# Minibinder designs against a SulP family sulfate permease from Enterobacterales

Target sequence: MGRWWRYKWITFHPSLTAAAERIFSELLTRCDNYDTIILQWDAVPVLDAGGLNAFLRFTEALTEQQLLVITDIPFQPLKTLARARVKPISGKLNFYASLPEALAALQNN

Starting binder: MEVEFTVSDKSSLKVILIKREGDKIFVLFGKFSGSSIYFTESDDENLEKAIKEGKKKLKKISLEDLFQ

The predicted pose of the binder on its target:
């Protein structure tokens, strides 16, 4: 189900904050009982401050038994994460250039 | 001043959730596009096969939505 919709904004920047919070909130409820969460970012060209905060809260809500994997992250979102000092953490948060590379790594575990 | 923007459904986050139960690998596929959320599940003893089947299902669901 896809659709178009509009946001009213008192600034010149579009707001995706509500969408990001909704996405990660729904994802968190779906992650229950799953060991590995792979996020493919190839079609997420922008990560703003609201999206970053929603992502960070999502990562903090994951358990020690859950591995978060990021693939195909574009330059702007990657730069946003880097500026926020988000770094790979062995066994908790890993980055791969592509989904095949991520899957190969997971199969060697 | 009120500034109006049109947000299109051009950005999406694709999600793959994986768990092992016995000899089977269960994979939940999700796609978040604007206000649309799609999920499908597949399972196989082989991770790559489960992934391939789930990706086919997710693509089919997204195409069916376009014809609404």

All structures and binding effects described here are predicted by computation, not measured.

## Design 1

The binder's helix receives asparagine in place of Leu47 and leucine in place of Ile51, which pack against target Gln107 and Leu103, respectively. Predicted binding is weaker, so the starting binder remains the baseline. No reliable pose emerges; lost hydrophobic contact between the helices may contribute.

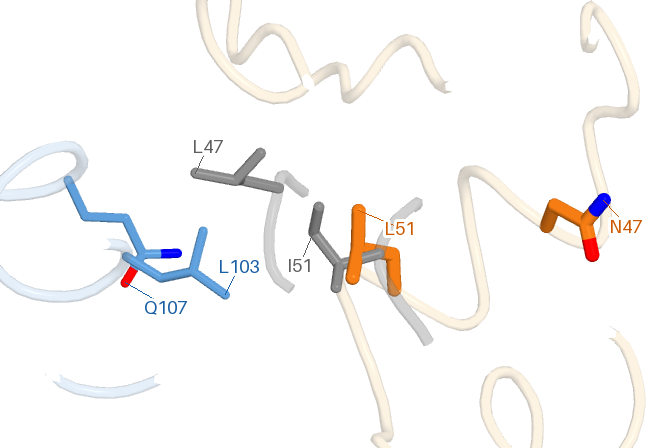
Asn47 and Leu51 overlaid on the baseline pose near Leu103 and Gln107, with old side chains gray, new ones orange and target residues blue. Each close-up shows one of several predicted models, with close polar atoms joined by dashes; the text goes by what most predictions agree on, which may be fewer bonds.

## Design 2

The binder takes alanine in place of Phe5, valine in place of Ile18 and serine in place of Leu47. The originals contact target Trp9, Asp35/Thr36 and Gln107, respectively. Predicted binding weakens, and the pose is uncertain. Each replacement removes nonpolar surface, a plausible shared cause.

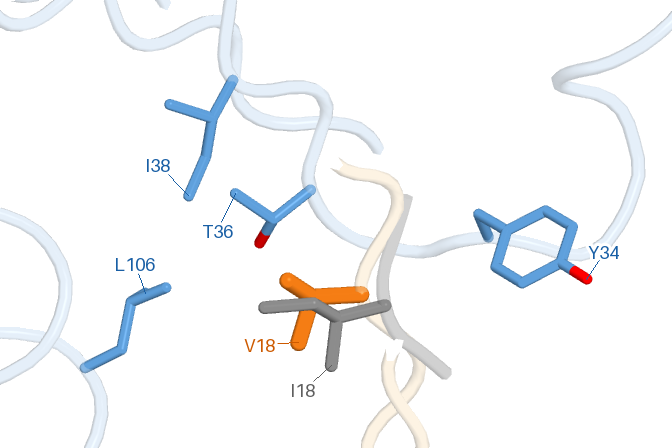
Valine in place of Ile18, near target Tyr34, Thr36 and Ile38.

## Design 3

This binder has methionine in place of Phe32, which packs against target Ile23, Glu26 and Leu27, and alanine in place of Phe67, which has no stable target contact. Predicted binding is stronger, and both enter the baseline. Met32 keeps the same partners in a shifted pose, while binder Glu2 stops packing against target Lys8. Flexible methionine may fit this helical surface better than a rigid ring, although Ala67 could also contribute.

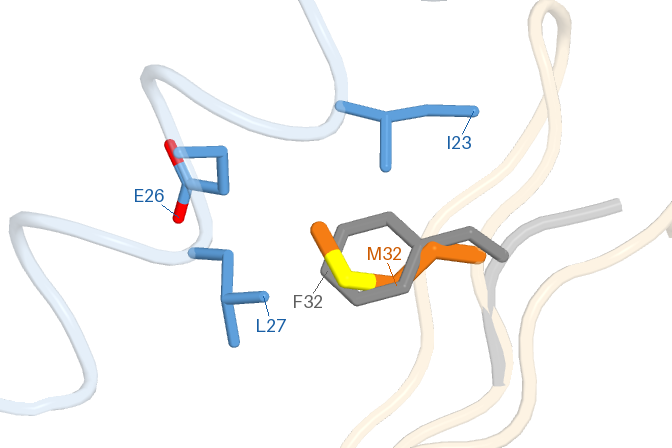
Methionine in place of Phe32, beside target Ile23, Glu26 and Leu27.

## Design 4

The single replacement is tyrosine in place of Phe5, a binder loop residue that now lacks a stable target contact. Predicted binding strengthens, and Tyr5 is carried forward. It forms no lasting contact either, leaving the gain unexplained.

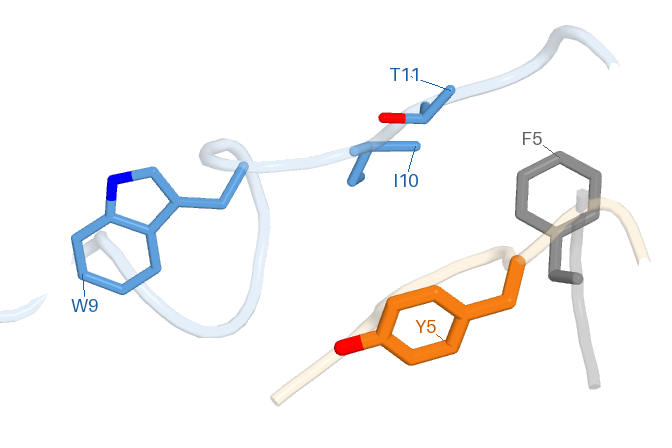
Tyrosine in place of Phe5, with target Trp9, Ile10 and Thr11.

## Design 5

The binder's first strand carries tyrosine in place of Ile18, which packs against target Thr36 and forms backbone hydrogen bonds with Asp35 and Thr36. Predicted binding is much weaker, with no dependable pose. Since the valine-containing design 2 also loses ground, this site may favor isoleucine's particular size and shape.

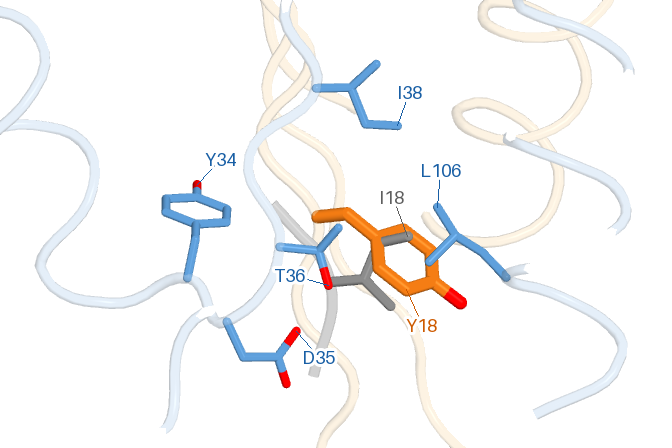
Tyrosine in place of Ile18, near target Asp35, Thr36 and Ile38.

## Design 6

The replacements are isoleucine in place of Ser12, whose backbone bonds to target Ala43, and phenylalanine in place of Ile51, which rests on target Leu103. The result is much weaker predicted binding. Both contacts persist, but the pose shifts: binder Arg20 gains a backbone hydrogen bond to target Asp35, and binder Gly34 loses one to target Arg22. Added bulk at either site may displace the binder.

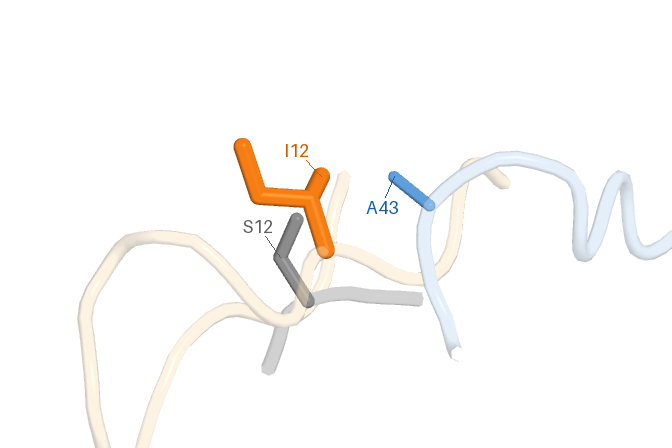
Isoleucine in place of Ser12, beside target Ala43.

## Design 7

The binder carries glutamate in place of Lys10 and of Lys55, and leucine in place of Phe39. The lysines graze target Ala43 and Leu99, while Phe39 packs against target Arg30. Predicted binding becomes much weaker. Leu39 still meets Arg30, Glu10 brushes target Arg6, and Glu55 stays near Leu99. The lost ring or the charge reversals could be responsible.

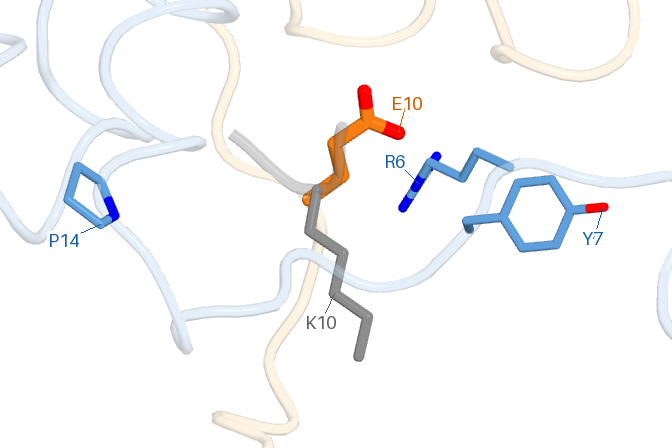
Glutamate in place of Lys10, with target Arg6, Tyr7 and Pro14.

## Design 8

This design has glutamine in place of Lys14, tyrosine in place of Phe29 and glutamate in place of Ser35. Of these binder residues, only Lys14 has stable contacts: backbone bonding and packing with target Gln40, and a salt bridge with target Asp42. Predicted binding is much stronger, and all three join the baseline.

Gln14 keeps the Gln40 contacts without the salt bridge, while Tyr29 and Glu35 lightly touch target Gln40 and His13. Binder Ile18 gains packing on target Ile38, and binder Leu47 on target Leu103. Closer hydrophobic contact may explain the gain, but no single replacement can be credited.

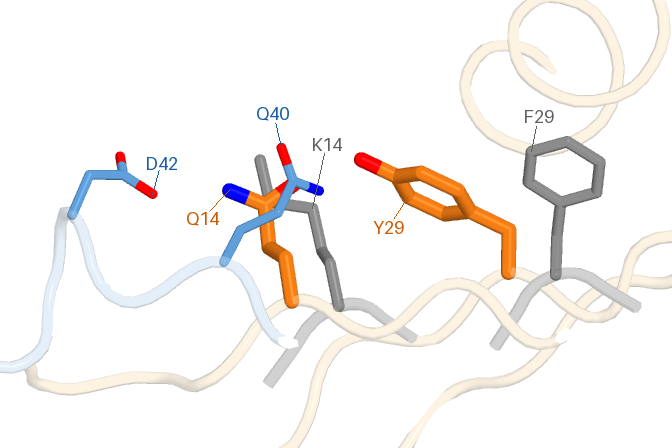
Glutamine in place of Lys14 and tyrosine in place of Phe29, near target Gln40 and Asp42.

## Design 9

The binder receives tryptophan in place of Asp9 and of Ser36, and glutamate in place of Ile16. Asp9 grazes target Pro14 and Ser36 has no stable contact; Ile16 pairs with target Ile38 through the backbone and packs against Ile38 and Leu99. Predicted binding is far weaker, and the pose is unresolved. Burying a charge among nonpolar residues is a likely cost, though the tryptophans may also interfere.

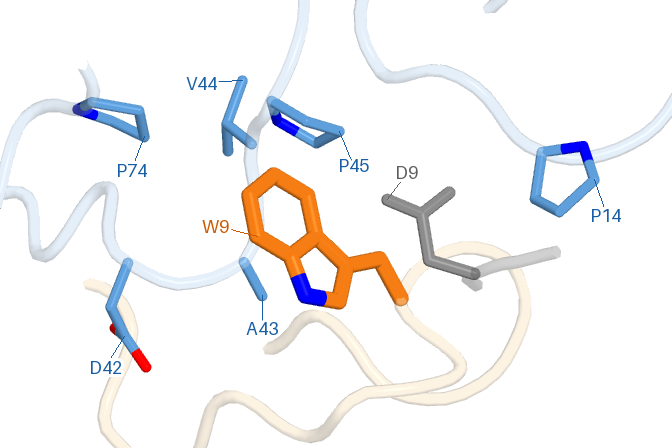
Tryptophan in place of Asp9, overlaid on the baseline pose near target Pro14, Ala43 and Pro45.

## Design 10

The binder's second strand has threonine in place of Phe26, which only skims target Tyr34. Predicted binding weakens sharply. Thr26 still skims Tyr34, but the pose moves, separating binder Ile18 from target Ile38 and binder Met32 from target Glu26. The ring may support the binder's own fold and so position other contacts.

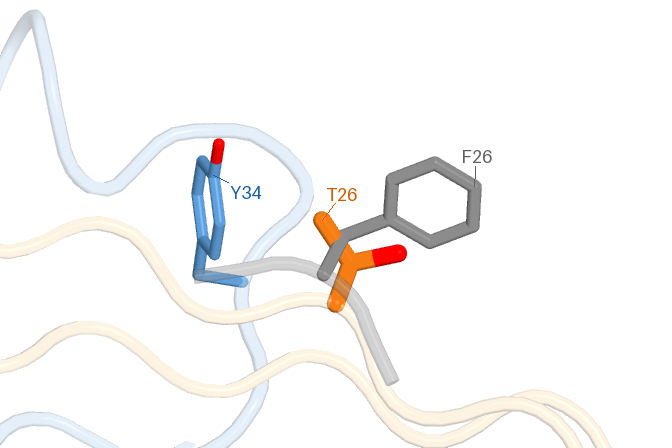
Threonine in place of Phe26, beside target Tyr34.

## Design 11

The replacements are glutamine in place of Leu28, threonine in place of Ser33 and glutamate in place of Gly34. Leu28 packs against target Tyr34, Ser33 brushes target Ile23, and Gly34 brushes target Ala19, Arg22 and Ile23. Much weaker binding is predicted. In a shifted pose, Gln28 adds a hydrogen bond to Tyr34, Thr33 stays by Ile23, and Glu34 packs on Ala19 with a backbone hydrogen bond to Arg22. These gains may not offset losing leucine's hydrophobicity or glycine's flexibility.

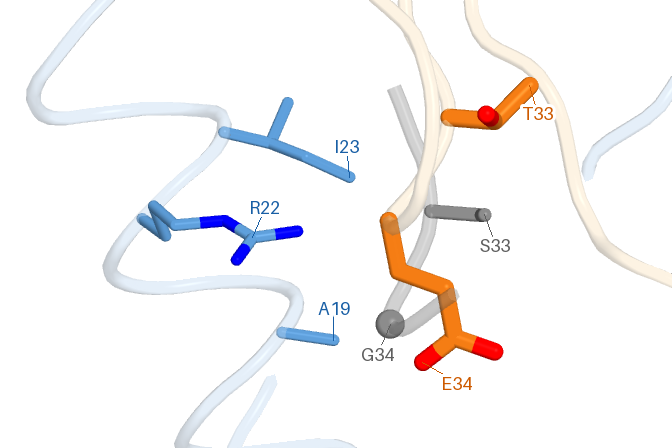
Threonine in place of Ser33 and glutamate in place of Gly34, near target Ala19, Arg22 and Ile23.

## Design 12

The binder's third strand has glutamate in place of Phe39, the ring lying against target Arg30. Predicted binding is weaker. Glu39 forms a salt bridge with Arg30, but the pose shifts and binder Met32 loses target Ile23 and Glu26. An aromatic face seems to suit this arginine better than an opposite charge, consistent with design 7.

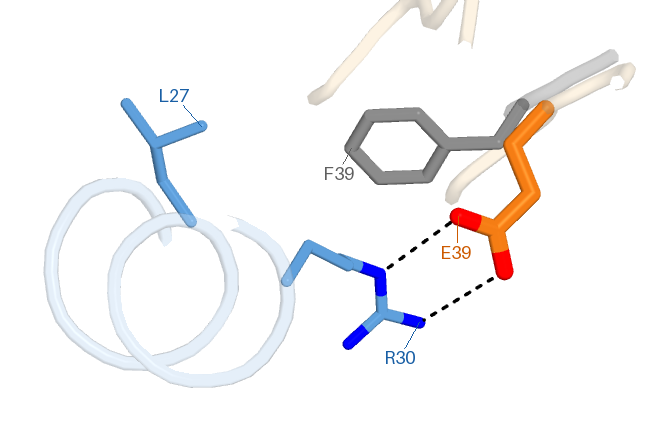
Glutamate in place of Phe39, near target Leu27 and Arg30.

## Design 13

This binder carries phenylalanine in place of Met32, tyrosine in place of Ile37 and threonine in place of Phe39. The originals cover target Ile23, Glu26, Leu27 and Arg30 along one helix. Predicted binding is much weaker, and no pose is trustworthy. The new rings may crowd that helix while Arg30 loses its aromatic partner.

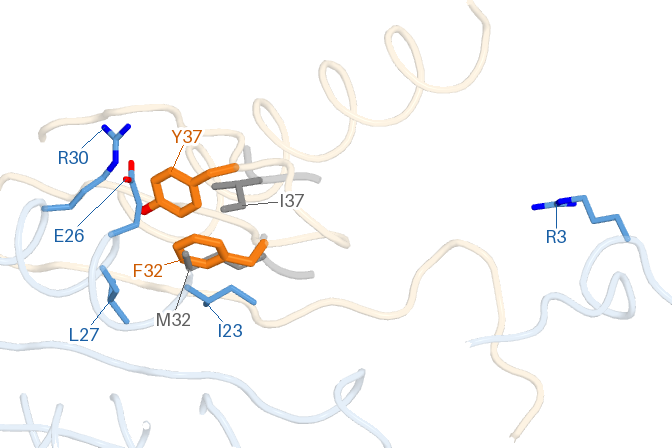
Phenylalanine in place of Met32 and tyrosine in place of Ile37, near target Ile23, Glu26 and Leu27.

## Design 14

Glutamate in place of Phe39 is combined with valine in place of Ile51, altering the binder's contacts with target Arg30 and Leu103. Predicted binding proves much weaker. The salt bridge forms, Val51 still meets Leu103, and a shift brings binder Leu47 against target Leu106 and Gln107. The loss exceeds that of design 12, suggesting that the shorter valine fills its site less well.

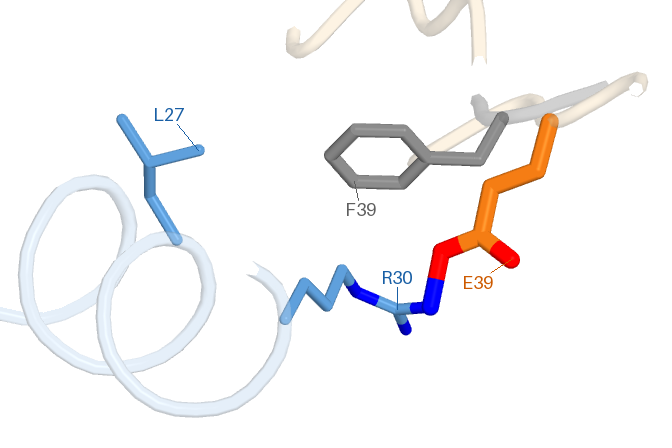
Glutamate in place of Phe39, with target Leu27 and Arg30.

## Design 15

The binder has valine in place of Ser11, proline in place of Leu28 and glycine in place of Phe39. Ser11 hydrogen-bonds to the backbone of target Pro14; the others pack against target Tyr34 and Arg30. Predicted binding is far weaker. The binder docks differently, with Val11 on target Pro45, Pro28 on target Tyr7 and Gly39 grazing target Trp4. Proline and glycine both tend to destabilize strands, which may undo the original binding face.

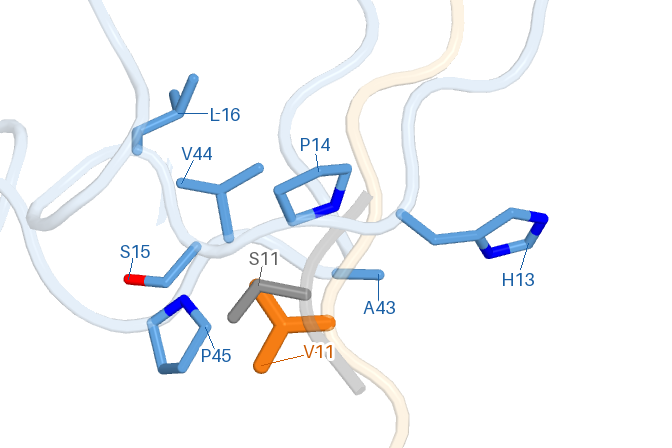
Valine in place of Ser11, near target Pro14, Ala43 and Pro45.

## Design 16

The replacements are arginine in place of Leu13, serine in place of Lys19 and leucine in place of Ile51. Leu13 nestles among target Phe24, Leu39, Trp41 and Val44, while Lys19 and Ile51 contact target Tyr34 and Leu103. Predicted binding weakens greatly, and the pose cannot be assigned. A charge in the hydrophobic pocket is a likely cause, though it is not tested alone.

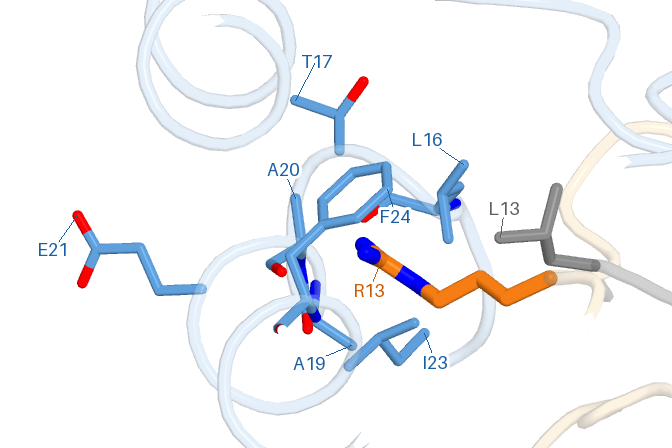
Arginine in place of Leu13, overlaid on the baseline pose near target Ala20, Ile23 and Phe24.

## Design 17

The binder takes aspartate in place of Glu4, asparagine in place of Gln14 and phenylalanine in place of Met32. The originals contact target His13, Gln40 and the Ile23/Glu26/Leu27 patch, respectively. Predicted binding is much weaker. Asp4 loses His13, Asn14 trades packing on Gln40 for a hydrogen bond, and Phe32 keeps the patch. The pose shifts, and binder Leu13 loses target Phe24. Shorter side chains and the restored ring may each loosen the fit.

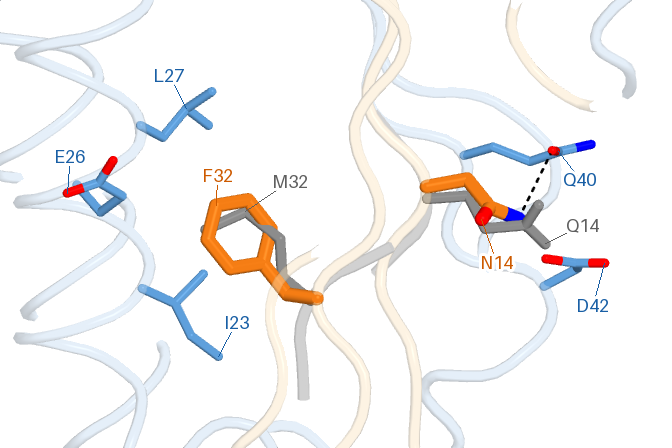
Asparagine in place of Gln14 and phenylalanine in place of Met32, with target Ile23, Glu26, Leu27 and Gln40.

## The final binder and the target's preferences

Design 8 is the best overall, with a confidently modelled interface and much stronger predicted binding than the start. It carries Tyr5, Gln14, Tyr29, Met32, Glu35 and Ala67.

Final binder: MEVEYTVSDKSSLQVILIKREGDKIFVLYGKMSGESIYFTESDDENLEKAIKEGKKKLKKISLEDLAQ

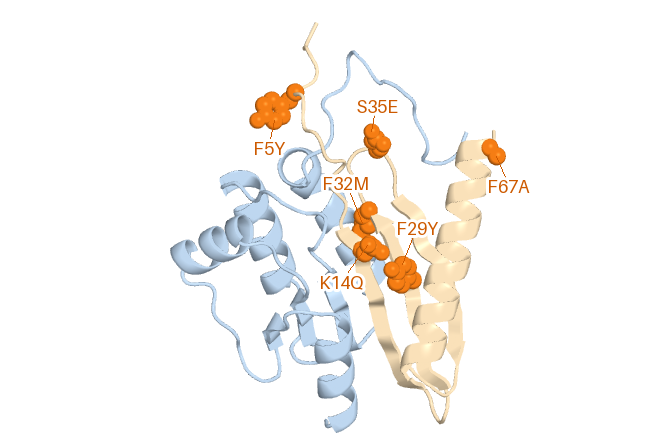
The final complex, with the target pale blue, the binder pale orange and side chains that differ from the start as orange spheres.

The predictions favor a binder strand whose backbone pairs with the target's between Asp35 and Gln40. Along it, binder Leu13 fills the pocket by target Phe24 and Trp41, Val15 and Leu17 cover target Leu27, and Ile16 and Ile18 meet target Ile38. These positions appear to need aliphatic side chains, whereas glutamine serves at 14 without a salt bridge.

Around this strand, the favored binder has flexible Met32 against target Ile23, aromatic Phe39 against target Arg30, Leu28 against target Tyr34, and Leu47 and Ile51 against target Leu103. Phe26 is worth keeping despite its marginal contact. Much of this evidence comes from combined replacements, but the predictions argue against charges at hydrophobic sites, a ring at 18, proline or glycine in the strands, and trading packing for a hydrogen bond or salt bridge.